User: The target is an effector-binding domain-containing protein.

Target sequence: MRFHSDELTAVRRGHLVPEQLEDWVPSACAVVAEHLRHHGIAPTGYPFARWHPLPGGVIEAEAGFPVRAPIANTGEIEASSLPAGPVLAVWHTDPDEKLPLSYHAVQDWLETEEAVATGDSWEIYHDLPTCYRVGTRIEIVQPILFPTASPHRN

Starting binder: RKSSSRLTVEVRPLSDDTSDDAMVLVKFTWTDPDGSDRRTLKYLLPRREVEAKIAFQRRYGREFFFGDR

Structure prediction before any mutation:
């Protein structure tokens, strides 16, 4: 567990179904990366993706990079943010292991610590070029809360 | 083959506030038909987000987070 600082981002958004993410996420990250490069903006971290359920069985996906200052919206690339607060971070580092096993670790941790998810998770892709859930060094970040307010050491 | 897992959804409001901003605990449990595999996710959500979250988890959630079995 760690405390995440409020983090500004530059993203492309899409309204899509989960089956589209494999093609969409790498393309979105590449579009954002080229936009930042063209404008002389250095990202402050690795590319990420996050998704928010919408009515009607679609999701709003966002993918891009953290940045030091808010970018100007272009309609295609938008300023966004990742929330501050306690998060669980789980690393996927084994290329032969399927990513869902890392979400099992998220589930197990939440049950053991009596914690709840307070928002949608995001995934950070530490291997470039970006591949949706393929390769190694994928970080899953899950915002959390302890509803019992019990003291938690560490 | 499409999933045969059963999803149970438990919804618990934290207060008698019925506004869109009122916080709700929502627990999702996927259980395989033979009971051999059980996956859970718990969320604290504003009421306005609950319907969309349930629809997503019912249709996609098991595969998206935990994969097929």
């Amino acid at each position: 567990m760690r405390f995440h600082s409020d983090e500004l981002t530059a993203v492309r958004r899409g309204h899509l179904v989960p089956e589209q993410l494999e093609d969409w996420v790498p393309s979105a990250c590449a579009v954002v990366a080229e936009h930042l490069r063209h404008h002389g903006i250095a990202p402050t971290g690795y590319p990420f993706a996050r998704w928010h359920p919408l009515p009607g069985g679609v999701i709003e996906a966002e993918a891009g990079f953290p940045v030091r200052a808010p970018i100007a919206n272009t309609g295609e690339i938008e300023a966004s943010s990742l929330p501050a607060g306690p998060v669980l971070a789980v690393w996927h580092t084994d290329p032969d292991e399927k990513l869902p096993l890392s979400y099992h670790a998220v589930q197990d941790w939440l049950e053991t610590e009596e914690a709840v998810a307070t928002g949608d998770s995001w995934e950070i892709y530490h291997d470039l070029p970006t591949c949706y859930r393929v390769g190694t060094r994928i970080e899953i970040v899950q915002p959390i809360l302890f509803p019992t307010a019990s003291p938690h050491r560490n | 083959r499409k999933s045969s897992s059963r999803l149970t959804v438990e919804v618990r409001p934290l207060s008698d506030d019925t506004s869109d901003d009122a916080m709700v605990l929502v627990k999702f449990t996927w259980t395989d038909p033979d009971g051999s595999d059980r996956r859970t996710l718990k969320y604290l959500l504003p009421r306005r987000e609950v319907e969309a979250k349930i629809a997503f988890q019912r249709r996609y959630g098991r595969e998206f987070f935990f994969g097929d079995r």

Reply: Every structure and every effect on binding here is a computational prediction, not a measurement.

User: Does the T40S/F65A mutant bind less well than the starting design?

Reply: No, it is predicted to bind about as well. Binder S40 keeps hydrogen bonding to target E111 but lets go of Q107. Binder F65 rests against target Y103, whereas alanine only grazes P100. The binder shifts, gaining a salt bridge from its R39 to target D108 and losing contacts through its F64 and F66, so the changes may cancel. The starting design remains the baseline.

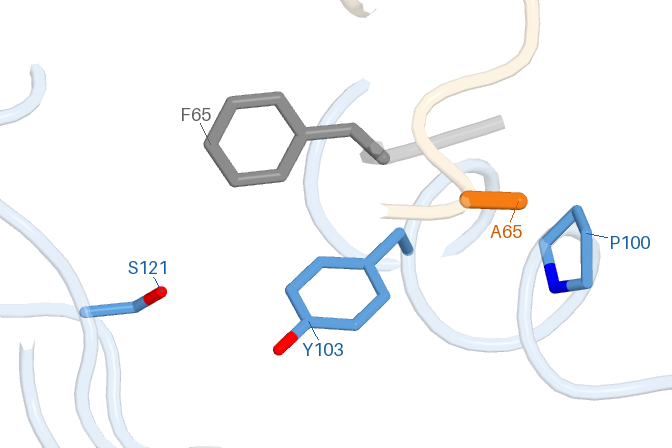
F65A beside target P100, Y103 and S121, with the old side chain gray, the new one orange and target residues blue. Dashes in these pictures mark polar contacts in a single prediction; the text counts only contacts that most of the models share.

User: R38I/L44R/F65Y: good idea or bad idea for binding?

Reply: Bad idea; predicted binding drops. In the baseline, binder R38 brushes target Q107, L44 pairs backbone to backbone with target A117, and F65 meets target Y103. The mutant has no reliable pose, so the contacts cannot single out a swap.

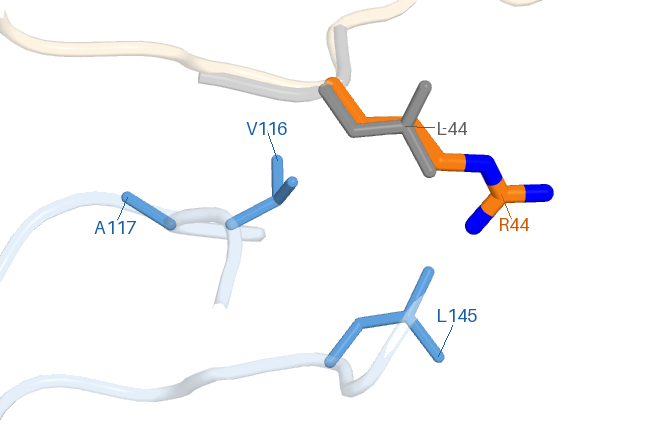
L44R near target V116, A117 and L145.

User: Can you tell me whether R39M/F65I/F66L improves or worsens binding?

Reply: It worsens predicted binding greatly, leaving no trustworthy pose. Binder R39 hydrogen bonds to target H104, which methionine's side chain is poorly suited to do. The two phenylalanines cover target Y103, with F66 also reaching H104 and Q107. All three swaps may weaken the hold on that helix.

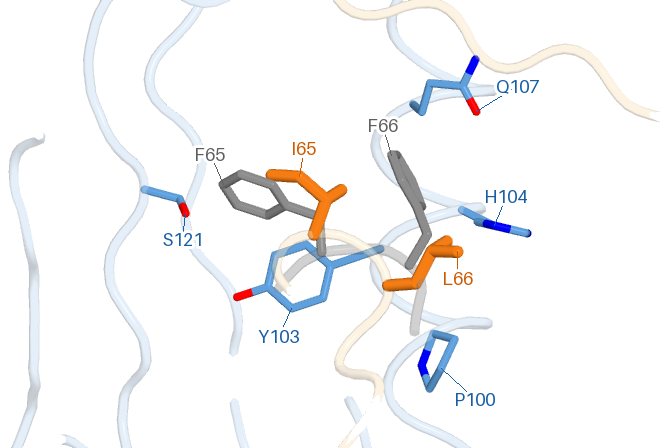
F66L and F65I near target P100, Y103, H104 and Q107.

User: Does K42I/Y60V/F66M outperform the baseline?

Reply: No, it is predicted to underperform badly, with its placement uncertain. Binder K42 lies against target V116 and pairs with the A117 backbone, Y60 touches target P18, and F66 sits on the target's Y103 helix. Losing two aromatic rings may cost packing, but no swap is isolated.

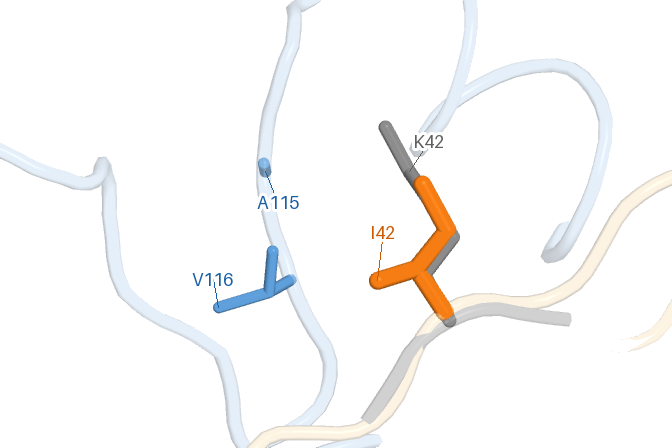
K42I beside target A115 and V116.

User: Could L44Q cost the binder some of its grip?

Reply: No, the predicted grip tightens. In the binder's third strand, Q44 keeps leucine's backbone hydrogen bond with target A117 and adds contact with L145. Its longer reach may be what helps. L44Q becomes the baseline.

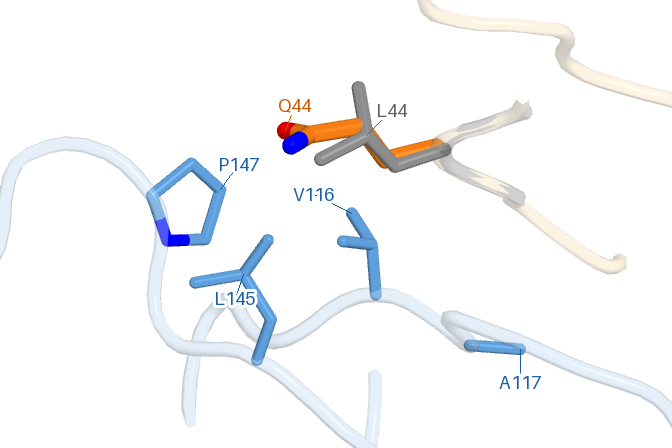
L44Q among target V116, A117, L145 and P147.

User: Does Q44D/F56Y/F64I bind less well than this baseline?

Reply: Yes, far less well in the prediction, which finds no dependable pose. Aspartate puts a charge near the nonpolar target L145. Tyrosine adds a hydroxyl where binder F56 nestles against target P18, P53 and I59. Isoleucine removes the F64 ring from target L21, W51 and R133. Any of these could hurt.

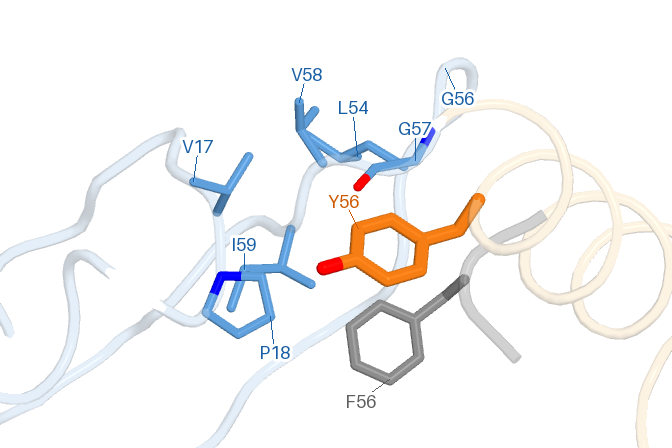
F56Y laid onto the earlier pose, near target P18, L54 and I59.

User: Is Q44W a good or bad idea?

Reply: A bad one; predicted affinity falls steeply and the pose becomes unclear. Binder Q44 fits beside target L145 while bonding to the A117 backbone. Tryptophan is probably too bulky to preserve that arrangement.

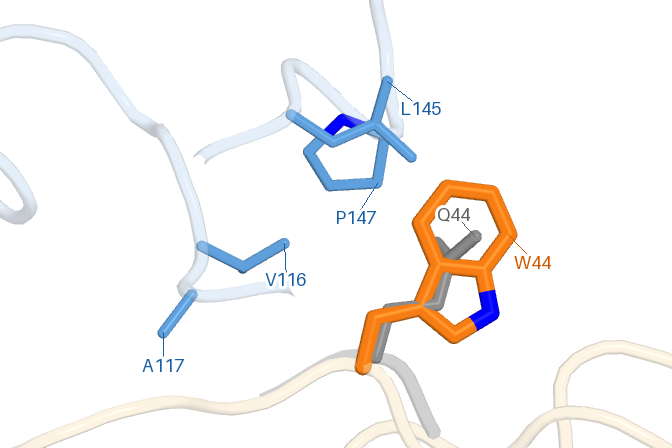
Q44W among target V116, A117, L145 and P147.

User: Does T40S/F64L improve or worsen binding?

Reply: It worsens computed binding sharply, with no settled pose. Binder T40 hydrogen bonds with target Q107, and F64 fills the space by target L21, W51 and R133. T40S appears in an earlier neutral mutant, so I suspect the lost ring, though that is an inference.

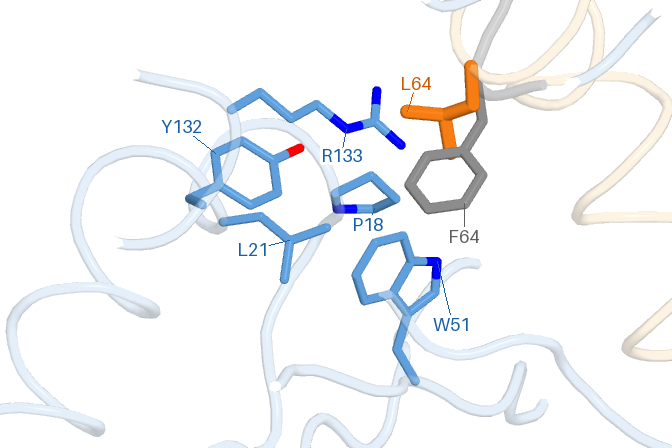
F64L near target L21, W51 and R133.

User: Does R39T/Q44E/Y60F outperform the baseline?

Reply: No, it is predicted to fall far short and cannot be placed reliably. Threonine lacks the reach of binder R39 toward target H104, glutamate brings charge near target L145, and phenylalanine drops the hydroxyl of binder Y60, next to target P18. Their effects cannot be separated.

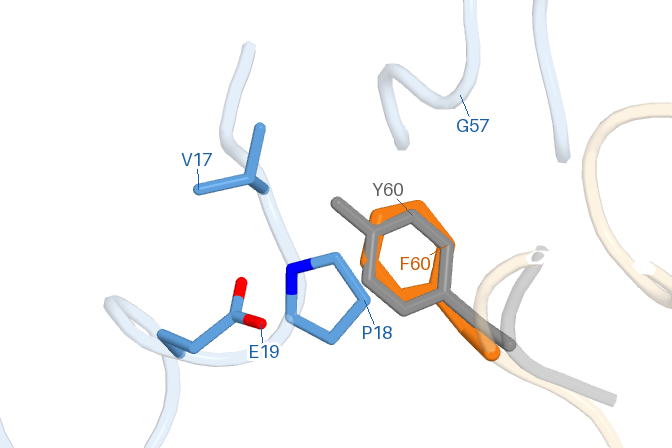
Y60F near target P18 and E19.

User: Could T40S/K53Y/F65V loosen the grip?

Reply: Yes, the modelled grip loosens greatly, and no clear pose emerges. Binder K53 forms a salt bridge with target D120, which tyrosine cannot replace. That is a plausible cause, but binder T40 and F65, touching target Q107 and Y103 respectively, also change.

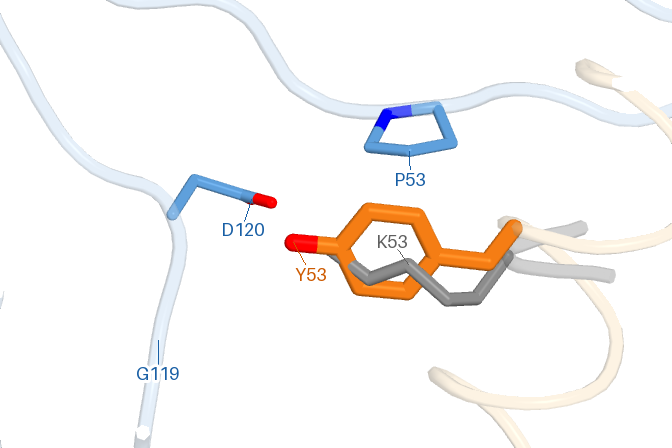
K53Y laid onto the earlier pose, near target P53 and D120.

User: Does L25A/Y43K bind less well than the baseline?

Reply: Yes, it is expected to bind much less well, without a credible pose. Binder L25 and Y43, on neighboring strands, cover target V116 and A117. Shrinking one and charging the other probably strips nonpolar cover from this target loop.

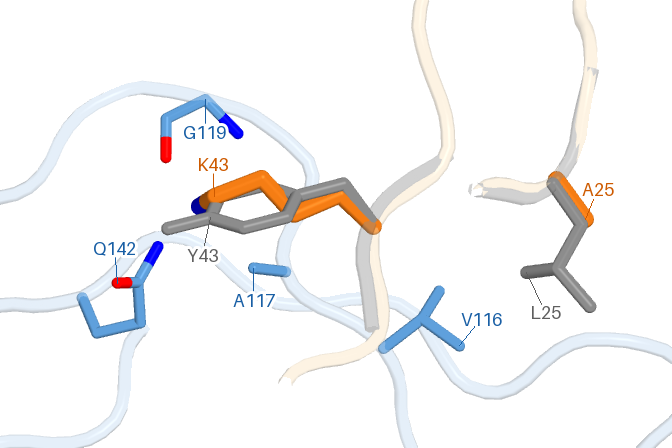
Y43K and L25A laid onto the earlier pose, near target V116 and A117.

User: A55S: good idea or bad?

Reply: Bad; predicted binding drops. A55, in the binder's helix, has no lasting target contact, and serine only skims target G56. Binder F64 loses its packing against target R133, while binder T40 and F65 gain contacts with target E111 and W51. These changes do not clearly explain the drop.

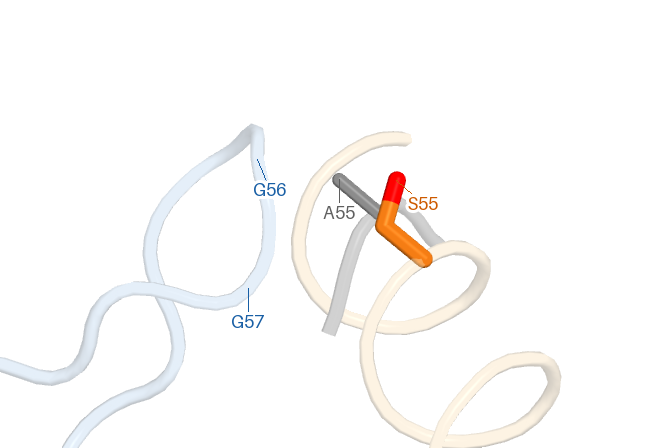
A55S beside target G56 and G57.

User: Can you tell me whether K53W helps or hurts?

Reply: It hurts predicted binding severely and leaves the pose unresolved. This swap alone removes the binder's salt bridge to target D120. Together with the tyrosine mutant, it suggests that the site prefers a flexible positive side chain to a bulky ring.

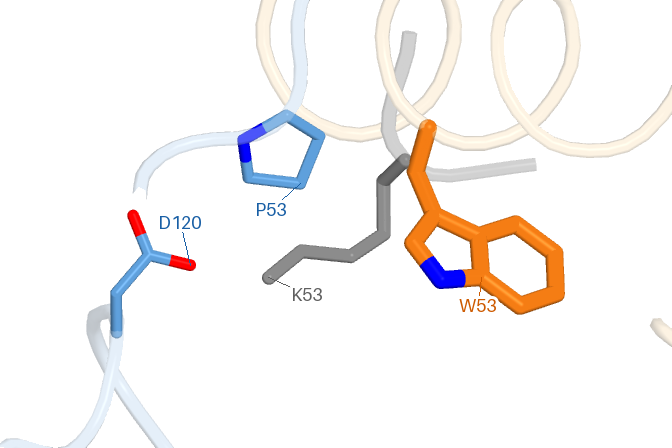
K53W laid onto the earlier pose, near target P53 and D120.

User: Does F65A alone outperform the baseline?

Reply: Yes, it is predicted to outperform it. The ring's contact with target Y103 gives way to a backbone hydrogen bond with H104. Binder T40, Y60 and E63 gain contacts with target E111, E19 and P100 respectively, while binder F64 and F66 lose some. Alanine may let the loop resettle. The earlier neutral mutant also has F65A, but alongside T40S and without L44Q, so context seems to matter. F65A joins the baseline.

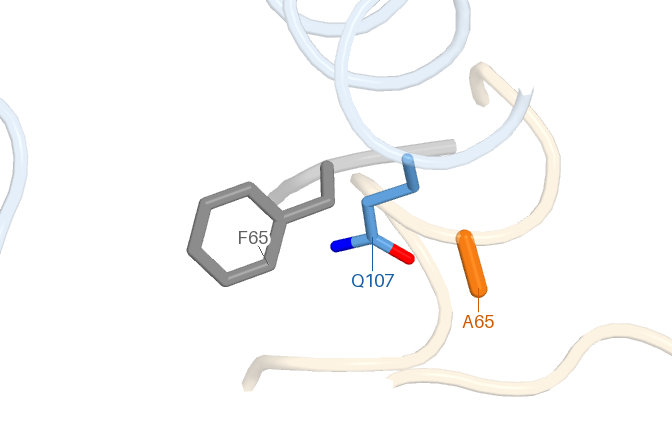
F65A near target Q107, with the old binder laid onto the new pose.

User: Could T40S/R62P/F64Y weaken the grip?

Reply: No, the predicted grip strengthens. Binder S40 keeps the hydrogen bond to target E111. P62 makes a backbone hydrogen bond to target Q107, where arginine has no stable contact. Binder F64 by now lies against target P100 and Y103; tyrosine keeps Y103 and adds a backbone hydrogen bond with R133. Binder F66 reaches target P18, though A65 loses its bond to target H104. Proline may stiffen the loop, but the credit is shared, and all three swaps carry forward.

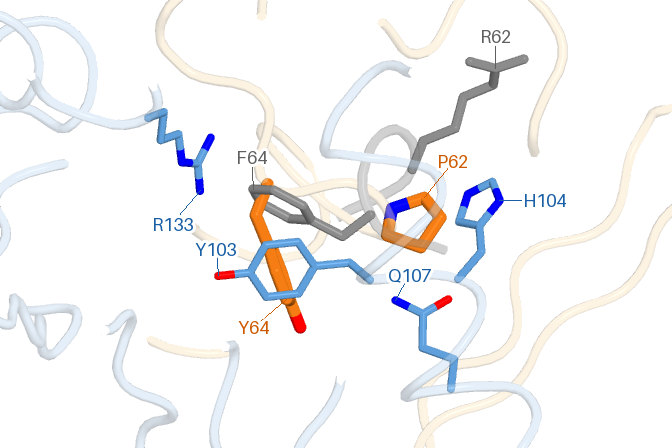
F64Y and R62P near target Y103, Q107 and R133, with the old binder laid onto the new pose.

User: Does L41I/Q44I bind less well than that?

Reply: No, it is predicted to bind better. Binder I41 keeps leucine's contact with target Q107 and adds L110. I44 preserves the backbone bond to target A117 and tucks against V116 and L145, neither of which glutamine steadily touches in this baseline. Isoleucine suits strands and nonpolar neighbors, which may explain the joint gain. Both swaps enter the baseline.

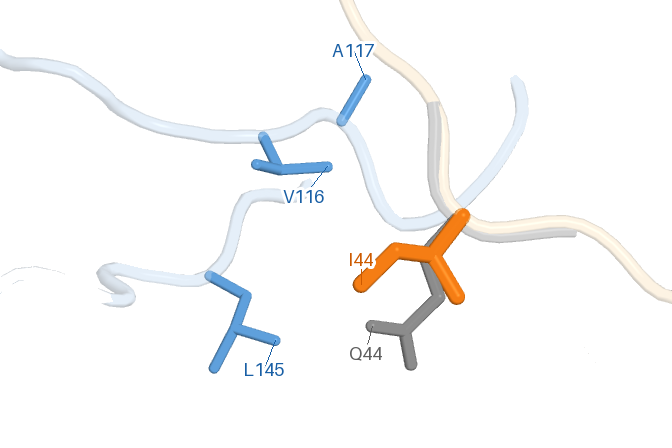
Q44I among target V116, A117 and L145.

User: Is A52Q/R69A a good or bad idea?

Reply: Bad; computed binding plunges, and no convincing pose remains. Binder A52 sits snugly against target P53, L54 and P55, where glutamine may not fit. The binder's terminal R69 has no persistent target contact, but its swap cannot be ruled out.

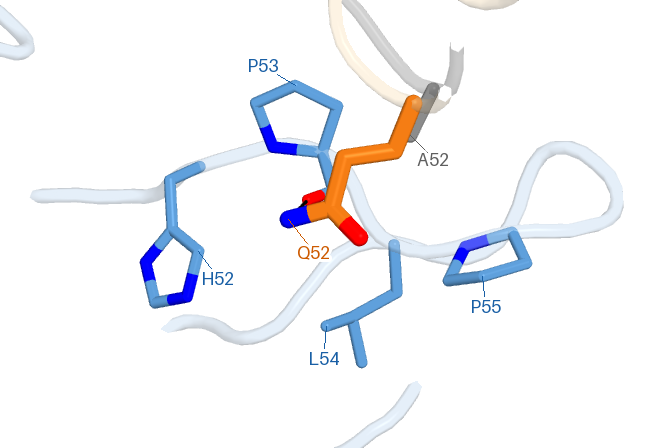
A52Q beside target P53, L54 and P55.

User: Does E63R improve or worsen binding?

Reply: It worsens predicted binding greatly. Binder E63 rests on target P100, while arginine finds no lasting partner. The binder shifts, and its F56, P62 and Y64 lose their contacts with target W51, Q107 and Y103 respectively. Reversing the charge may unsettle the loop.

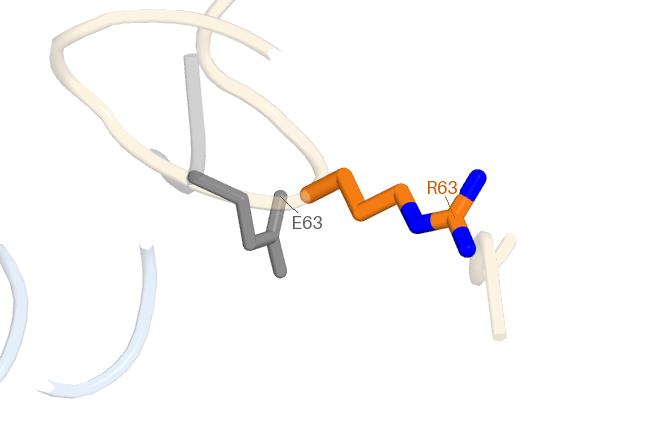
E63R, with the old binder laid onto the new pose and no target residue close enough to draw.

User: Does R69V outperform the baseline?

Reply: No, it is predicted to underperform by a wide margin. Binder R69 has no regular partner on the target, and valine adds a contact with target E19, so the contacts do not explain the loss. It does suggest that R69A could contribute to the earlier drop with A52Q.

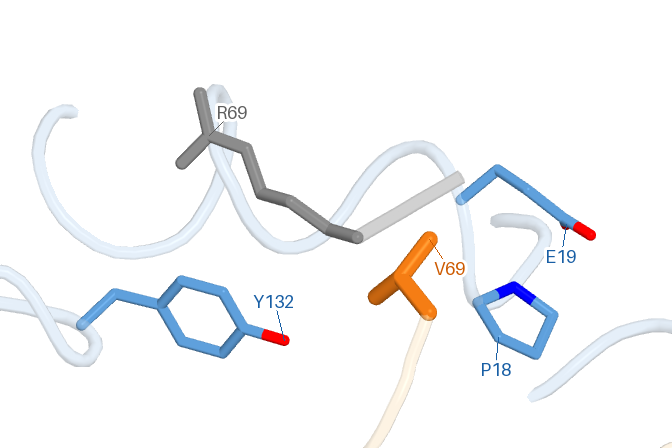
R69V near target P18, E19 and Y132, with the old binder laid onto the new pose.

User: Which design comes out best?

Reply: The baseline carrying T40S/L41I/L44I/R62P/F64Y/F65A relative to the start. It is predicted to bind far better than the starting design, with a confidently modelled interface.

Final binder: RKSSSRLTVEVRPLSDDTSDDAMVLVKFTWTDPDGSDRRSIKYILPRREVEAKIAFQRRYGPEYAFGDR

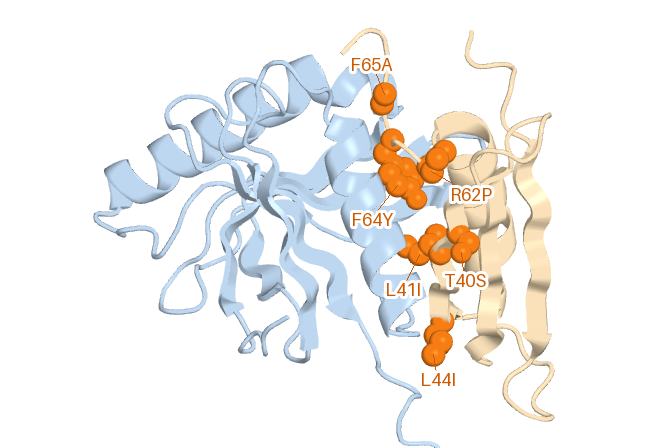
The final complex, with the target pale blue, the binder pale orange and side chains that differ from the start as orange spheres.

User: What does this target want from a binder?

Reply: The predictions favor a strand whose positions 42 and 44 pair with the target's A117 backbone. Binder L25, Y43 and a medium-sized, uncharged residue at 44 cover target V116, A117 and L145, while I41 meets target L110. Binder R38 and R39 supply positive charges for target E111 and D108.

In the binder's helix, they favor a small A52 against target P53 to P55, a positive K53 for target D120, and an aromatic F56 against target P18, W51 and I59. Binder R59 and Y60 offer polar partners to target E19.

In the binder's loop, they favor P62, E63 and a small A65, with rings at 64 for target Y103 and at 66 for target L21, W51 and R133.

The clearest swaps to avoid are tryptophan at binder 44 or 53, arginine at 63, valine at 69 and, less severely, serine at 55. Charge at 44 and loss of the ring at 64 or 66 also fare poorly in the predictions, though they appear only alongside other swaps.